Engineer: The target is UPF0122 protein DEO89_03575 from Eubacteriales: MDEIVRLSYLYDFYGPLLKEKQRQIFENYVLDDYSLSEIAGEYGMTRQGVHDIVKRSSEKLEEYESKLKLYRRFQGARERLEKVEELVRGEDLQNAEKIRSLTHEVYEML

The starting nanobody is: QVQLQESGGGLVQPGGSLRLSCAASGTLLMFNIVGWYRQAPGKERELVASITPLGRTHYAESVEGRFTISRDNVKNTLYLQMNSLKPEDTAMYYCRDPSSGSWGQGTQVTVSS

Structure prediction before any mutation:
Amino acid sequence: MDEIVRLSYLYDFYGPLLKEKQRQIFENYVLDDYSLSEIAGEYGMTRQGVHDIVKRSSEKLEEYESKLKLYRRFQGARERLEKVEELVRGEDLQNAEKIRSLTHEVYEML
Amino acid sequence: QVQLQESGGGLVQPGGSLRLSCAASGTLLMFNIVGWYRQAPGKERELVASITPLGRTHYAESVEGRFTISRDNVKNTLYLQMNSLKPEDTAMYYCRDPSSGSWGQGTQVTVSS
């Protein structure tokens, strides 16, 4: 998985825990696809200063995930539900027990 | 594998409205950060709106207050409600799932008198 894509998911879960300026700069970088130079110009900062904020914000998001694991649990649920979608796609709906088992596993992960 | 199909584009007068749809298969949109991008002739694709698994939305400044992104998890479909359309909104509109790298075919929106 692309590092920016991973950080976008971590930001979805933990972004509110970042300070407001860190959030705004981080959103520009990971969601708006702005370059470090573009962000620096917008905020009246050096490119290195923006890079340092992005780096520290990324490290903080990874620290939250290492302790809380919300994204890892989310990925587990996603994988099970994607299998359920495969089993119900098309004309074959005779996998009821497998479907119930996967949905129960998702419930237990939450 | 992941397939995205846009629809709902068309010709509309300034001030009008359109609703774009993006039907997805091979992935569940509710678990992905997904969005709408647009590309006007001679320009690069730009983000218009995005929505996250937790339902957080983000909009380009040029469309904020006029466009609304939403997702129907049962239909596995992404929407873009576009109100108060301007000629500057004329572009090919794409839905995208960055985690899979997938793009749709695009749907043309043309705003002119």

Where does it sit?

Analyst: On a mostly helical surface. In CDR1, binder F31 rests against target F74, R78 and L81, and binder I33 against target S8 and Y9. CDR2 gathers around target D12. Numbering is sequential along each chain, not by an antibody scheme. All structures, and the effects of all replacements, are computed predictions rather than measurements.

Engineer: Would G26S/S99H tighten or loosen the grip on the target?

Analyst: Neither, the predictions suggest. Binder position 26 only grazes the target either way, while H99 gives up packing against target Y9 and brushes V5. The starting design remains the parent sequence.

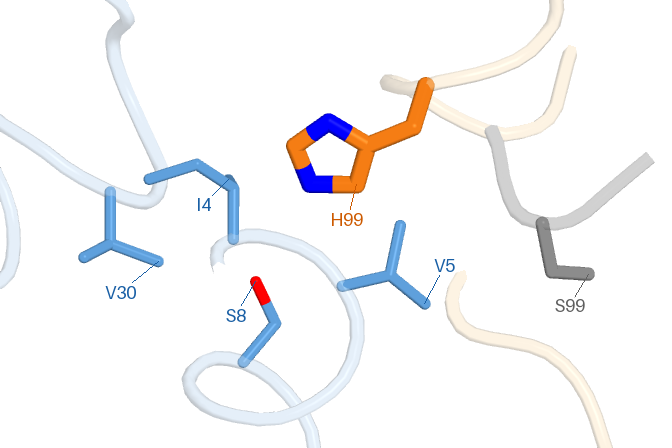
S99H near target V5 and S8, with the old binder overlaid on the new pose: old side chain gray, new orange, target residues blue. Only one of the repeated predictions is pictured each time, with dashes for its possible hydrogen bonds; the text goes by what most predictions agree on, which may be fewer bonds.

Engineer: Any binding penalty from G26H/P53Y?

Analyst: Yes, a predicted penalty. Binder P53 nestles against target Y9 and F74, where tyrosine may be too bulky, but the variant has no reliable pose, and G26H could contribute.

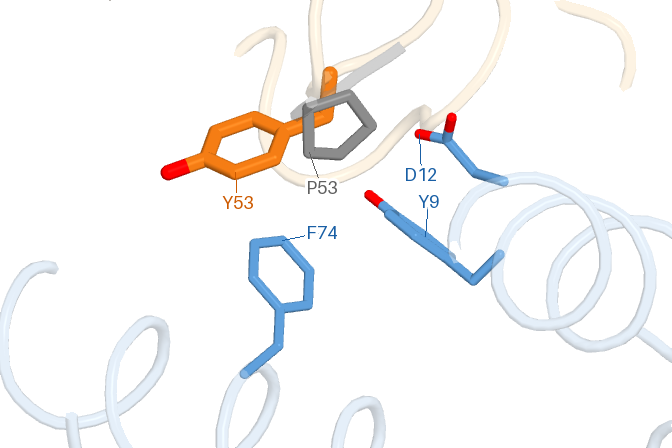
P53Y beside target Y9, D12 and F74.

Engineer: Is F31K/I33T harmful or helpful?

Analyst: Very harmful, as modelled. The variant cannot be placed with confidence. Making two hydrophobic side chains charged or polar plausibly spoils their packing around target F74, L81 and Y9.

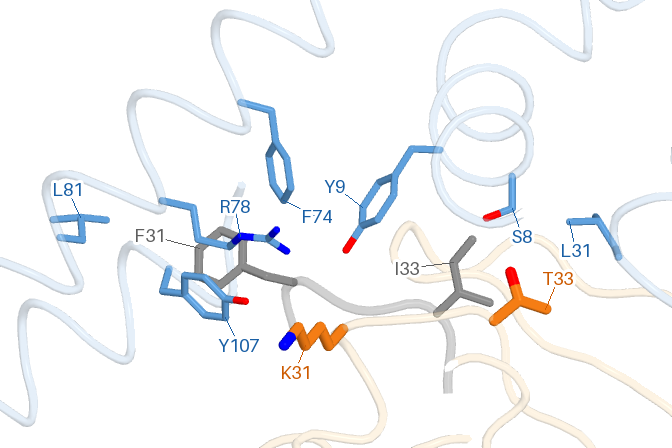
F31K/I33T among target S8, Y9, F74, R78 and L81.

Engineer: Is T52K/L54T neutral as far as binding goes?

Analyst: No, it's predicted to be strongly detrimental. Binder T52 and L54's backbone hydrogen-bond to target D12, and the leucine covers target F13. That arrangement may be disrupted, though the new pose is uncertain.

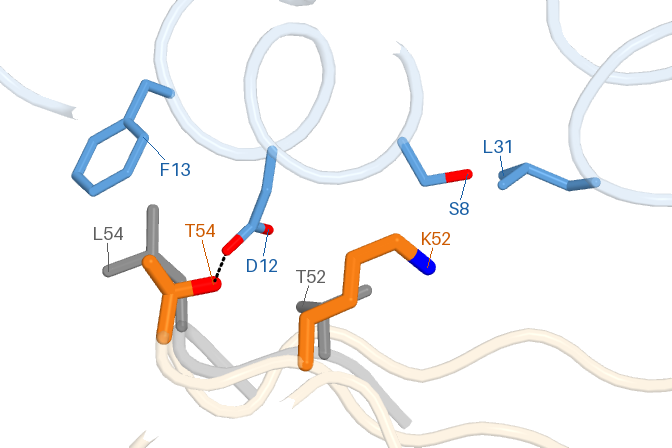
T52K/L54T around target D12 and F13.

Engineer: Would R56T/H58N tighten or loosen the grip?

Analyst: Loosen it, by prediction. Binder R56 forms a salt bridge with target D12, and binder H58 a hydrogen bond with target D32. No dependable pose emerges, but losing positive charge beside these acids may hurt.

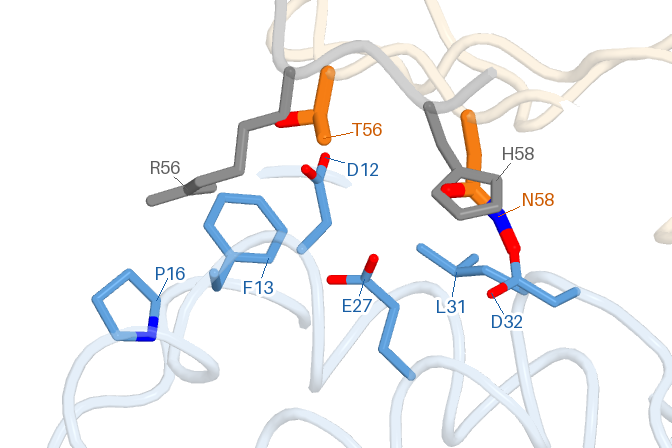
R56T/H58N near target D12, P16 and D32.

Engineer: Any penalty from R56K/P98K?

Analyst: None; it's a large predicted bonus, and this becomes the parent sequence. Binder position 56 switches its salt bridge from target D12 to E27. Where proline only skimmed target V5, K98 reaches target D33 and the backbone of V30 and L31. Binder Y37 and R96 also engage D33, while CDR1's hydrogen bonds rearrange. Lysine's long, positively charged side chain seems suited to this acidic patch, though this trial cannot divide the credit.

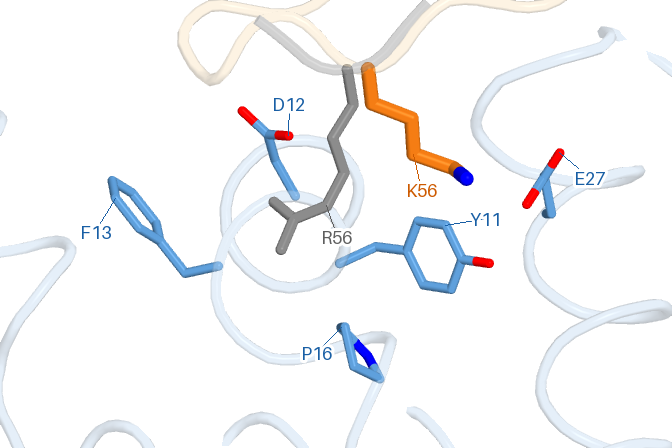
R56K with target D12, P16 and E27.

Engineer: Is N32D/T52P harmful or helpful?

Analyst: Neither, in the predictions, so it isn't kept. Binder D32 gains a salt bridge to target R78, while P52 still touches target D12 but lacks threonine's hydrogen bond. The effects may cancel.

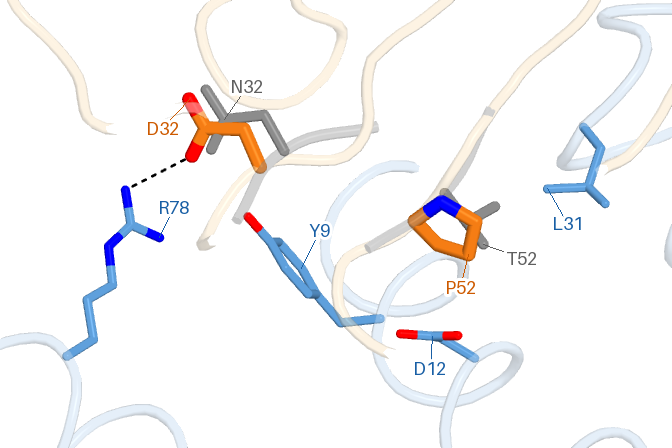
N32D/T52P near target D12 and R78.

Engineer: Is F31S/K98I a neutral change?

Analyst: No, predicted binding falls sharply. Binder S31 keeps the backbone bond to target Y9 but no longer reaches L81. I98 loses lysine's polar contacts, and binder Y37 and R96 release target D33. Either replacement could be costly.

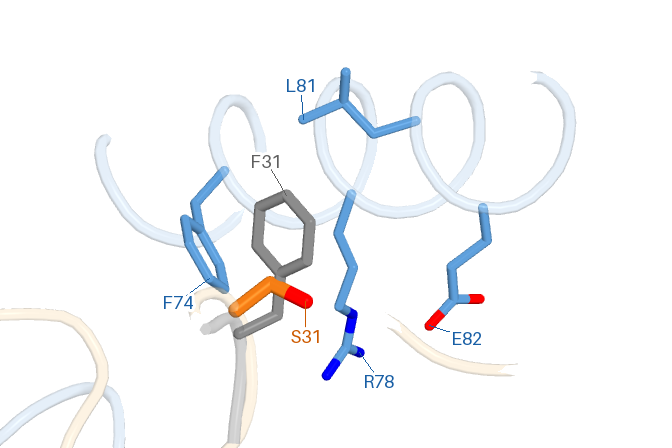
F31S facing target F74, R78 and L81.

Engineer: Would I33P/P53V tighten or loosen the hold?

Analyst: It's expected to loosen it. Binder P33 loses packing against target S8, whereas V53 keeps its neighbours and adds a backbone bond to target D12. Binder R96 and K98 each lose a polar contact too, so the cost may extend to CDR3.

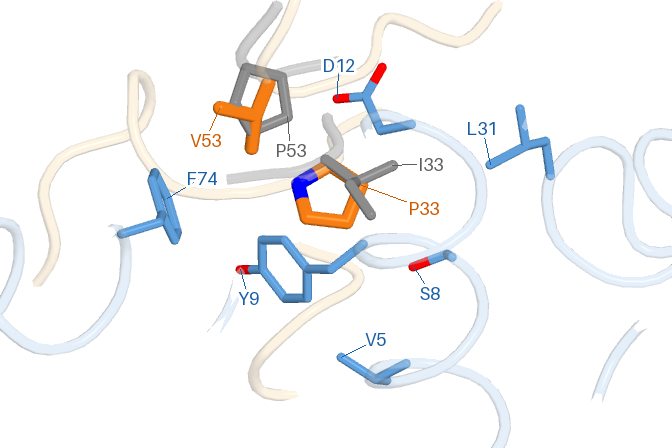
I33P/P53V with target S8, Y9, D12 and F74.

Engineer: Any binding penalty from T52K/R96H?

Analyst: Yes, a heavy predicted one. Binder positions 52 and 54 lose their hydrogen bonds to target D12, and position 96 loses its salt bridge to target D33. A nearby acid apparently doesn't guarantee lysine a partner; geometry matters too.

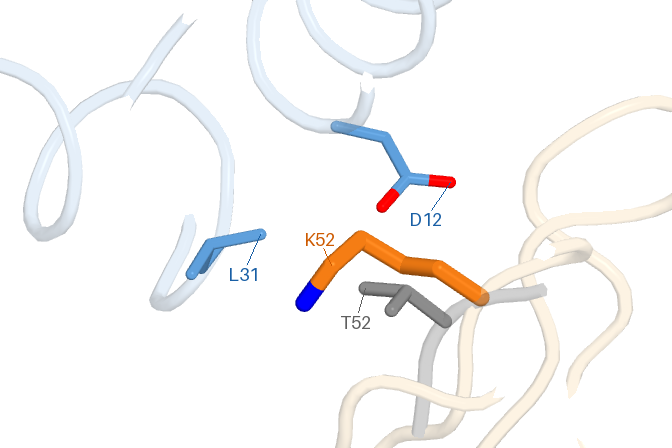
T52K beside target D12 and L31.

Engineer: Is H58N/K98P harmful or helpful?

Analyst: Very harmful, as computed. Binder N58 improves on histidine's faint contacts, hydrogen-bonding to target E27 and D32. But with proline back at 98, the bonds to target D33 and the V30 and L31 backbone disappear. Since binder K56 is still present, this suggests K98 matters greatly.

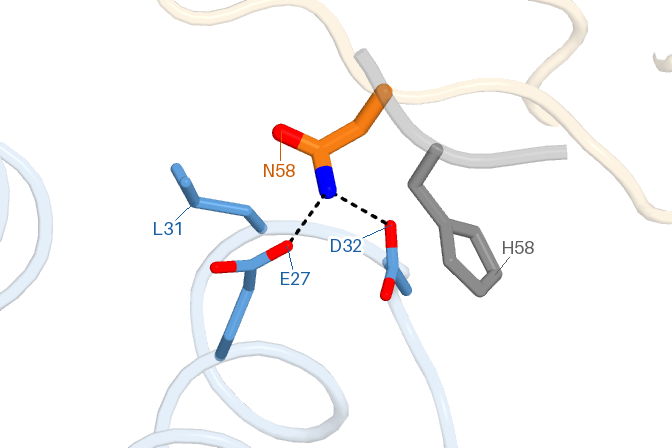
H58N with target E27, L31 and D32.

Engineer: Is F31V/K56G neutral for binding?

Analyst: No, it's modelled as detrimental. Binder V31 is hydrophobic but falls short of target L81, and glycine removes the salt bridge to target E27. Both losses may count.

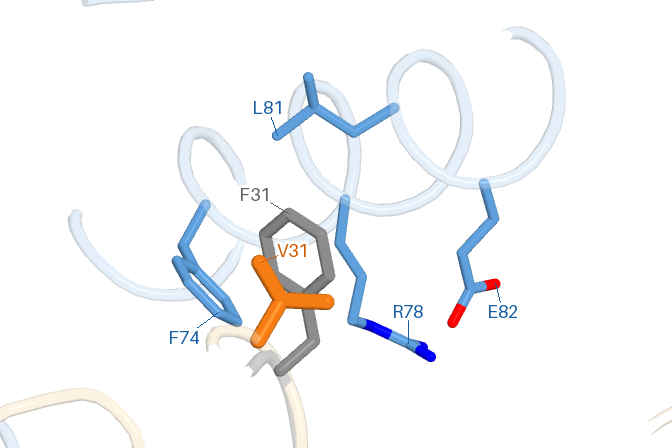
F31V facing target F74, R78 and L81.

Engineer: Would N32Y/I33V tighten or loosen the grip?

Analyst: Loosen it greatly, by prediction. Binder Y32 replaces asparagine's slight contacts with packing against target R78 and E82, plus a hydrogen bond to the latter. The shorter V33, however, only brushes target S8 and Y9, where isoleucine sat snugly.

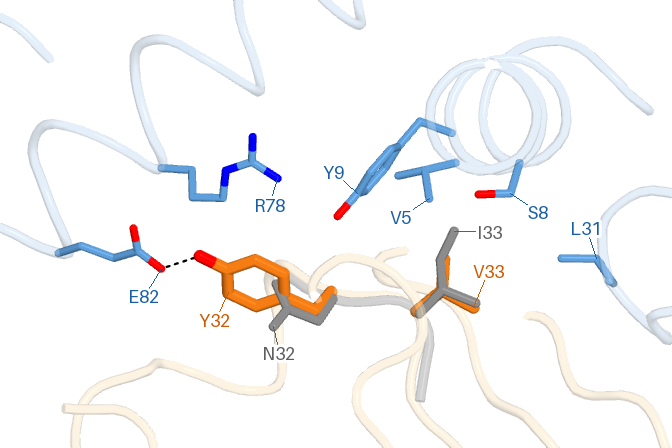
N32Y/I33V among target S8, Y9, R78 and E82.

Engineer: Any penalty from N32Y/S99A?

Analyst: None predicted, and no bonus either, so the parent sequence stays. Binder Y32 makes the same contacts as before, which points to I33V as the previous trial's likely problem. A99 trades target Y9 for V5. Binder Y37 and R96 also release target D33, so those links may be dispensable.

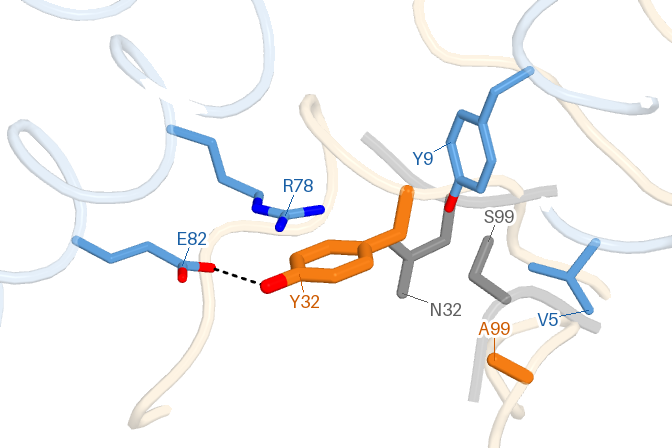
N32Y/S99A with target V5, Y9, R78 and E82.

Engineer: Is F31D/S50L harmful or helpful?

Analyst: Severely harmful in the predictions, and the pose shifts. Binder D31 pairs with target R78 but sacrifices aromatic packing and lies near the like-charged E82. Binder L50 presses against target L31, which serine hardly reached. Charge in a hydrophobic spot is a plausible cause, though neither replacement is isolated.

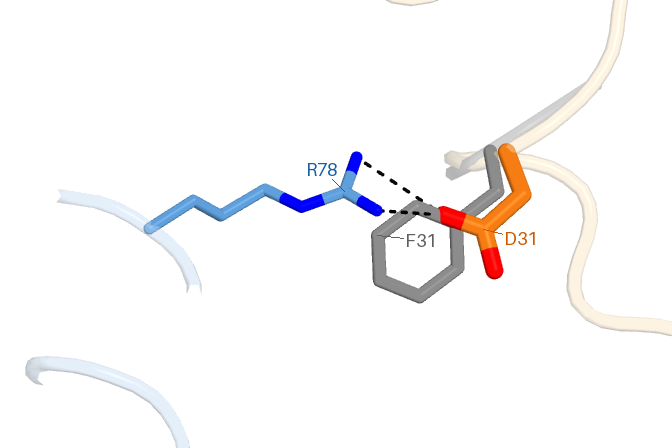
F31D beside target R78, with the old binder overlaid on the new pose.

Engineer: Is T57I/H58K a neutral change?

Analyst: No, it's predicted to be beneficial, and it is kept. Binder K58 turns histidine's glancing contacts into salt bridges with target E27 and D32, and lies against L31. Binder position 57 has no stable contact before or after, so lysine is the likelier contributor, though it isn't tried alone.

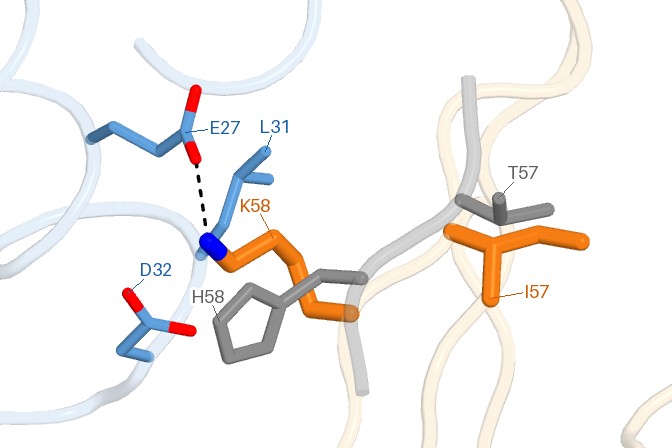
T57I/H58K with target E27, L31 and D32.

Engineer: Which design comes out best overall?

Analyst: The one carrying R56K/T57I/H58K/P98K, predicted to bind far better than the start, with a confidently modelled interface: QVQLQESGGGLVQPGGSLRLSCAASGTLLMFNIVGWYRQAPGKERELVASITPLGKIKYAESVEGRFTISRDNVKNTLYLQMNSLKPEDTAMYYCRDKSSGSWGQGTQVTVSS

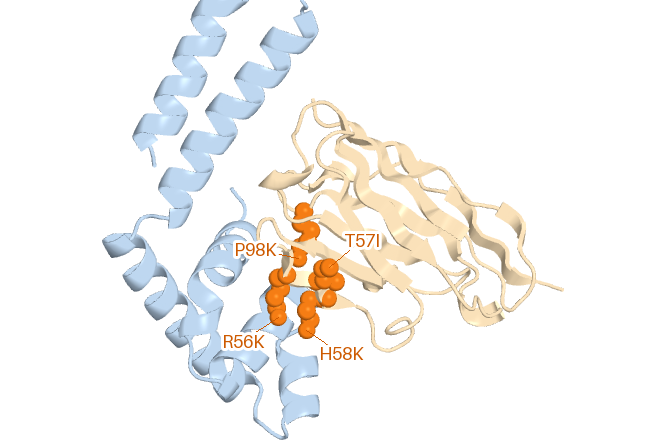
The final complex, with the target pale blue, the binder pale orange and the side chains of R56K/T57I/H58K/P98K as orange spheres.

Engineer: So what does this target want from a binder?

Analyst: The predictions favor hydrophobic packing alongside well-placed positive charge. That means a large aromatic side chain at binder 31 against target F74, R78 and L81, and isoleucine at binder 33 against target S8 and Y9. Binder T52, P53 and L54 fit around target D12 and the neighbouring aromatic rings. Lysines at binder 56, 58 and 98 meet the acidic stretch of target E27, D32 and D33.

They disfavor designs with smaller or charged residues at binder 31, a shorter side chain at 33, lysine at 52, or no lysine at 98. Binder positions 26, 32 and 99 look more tolerant. Because the replacements come in pairs, each single-position preference remains an inference.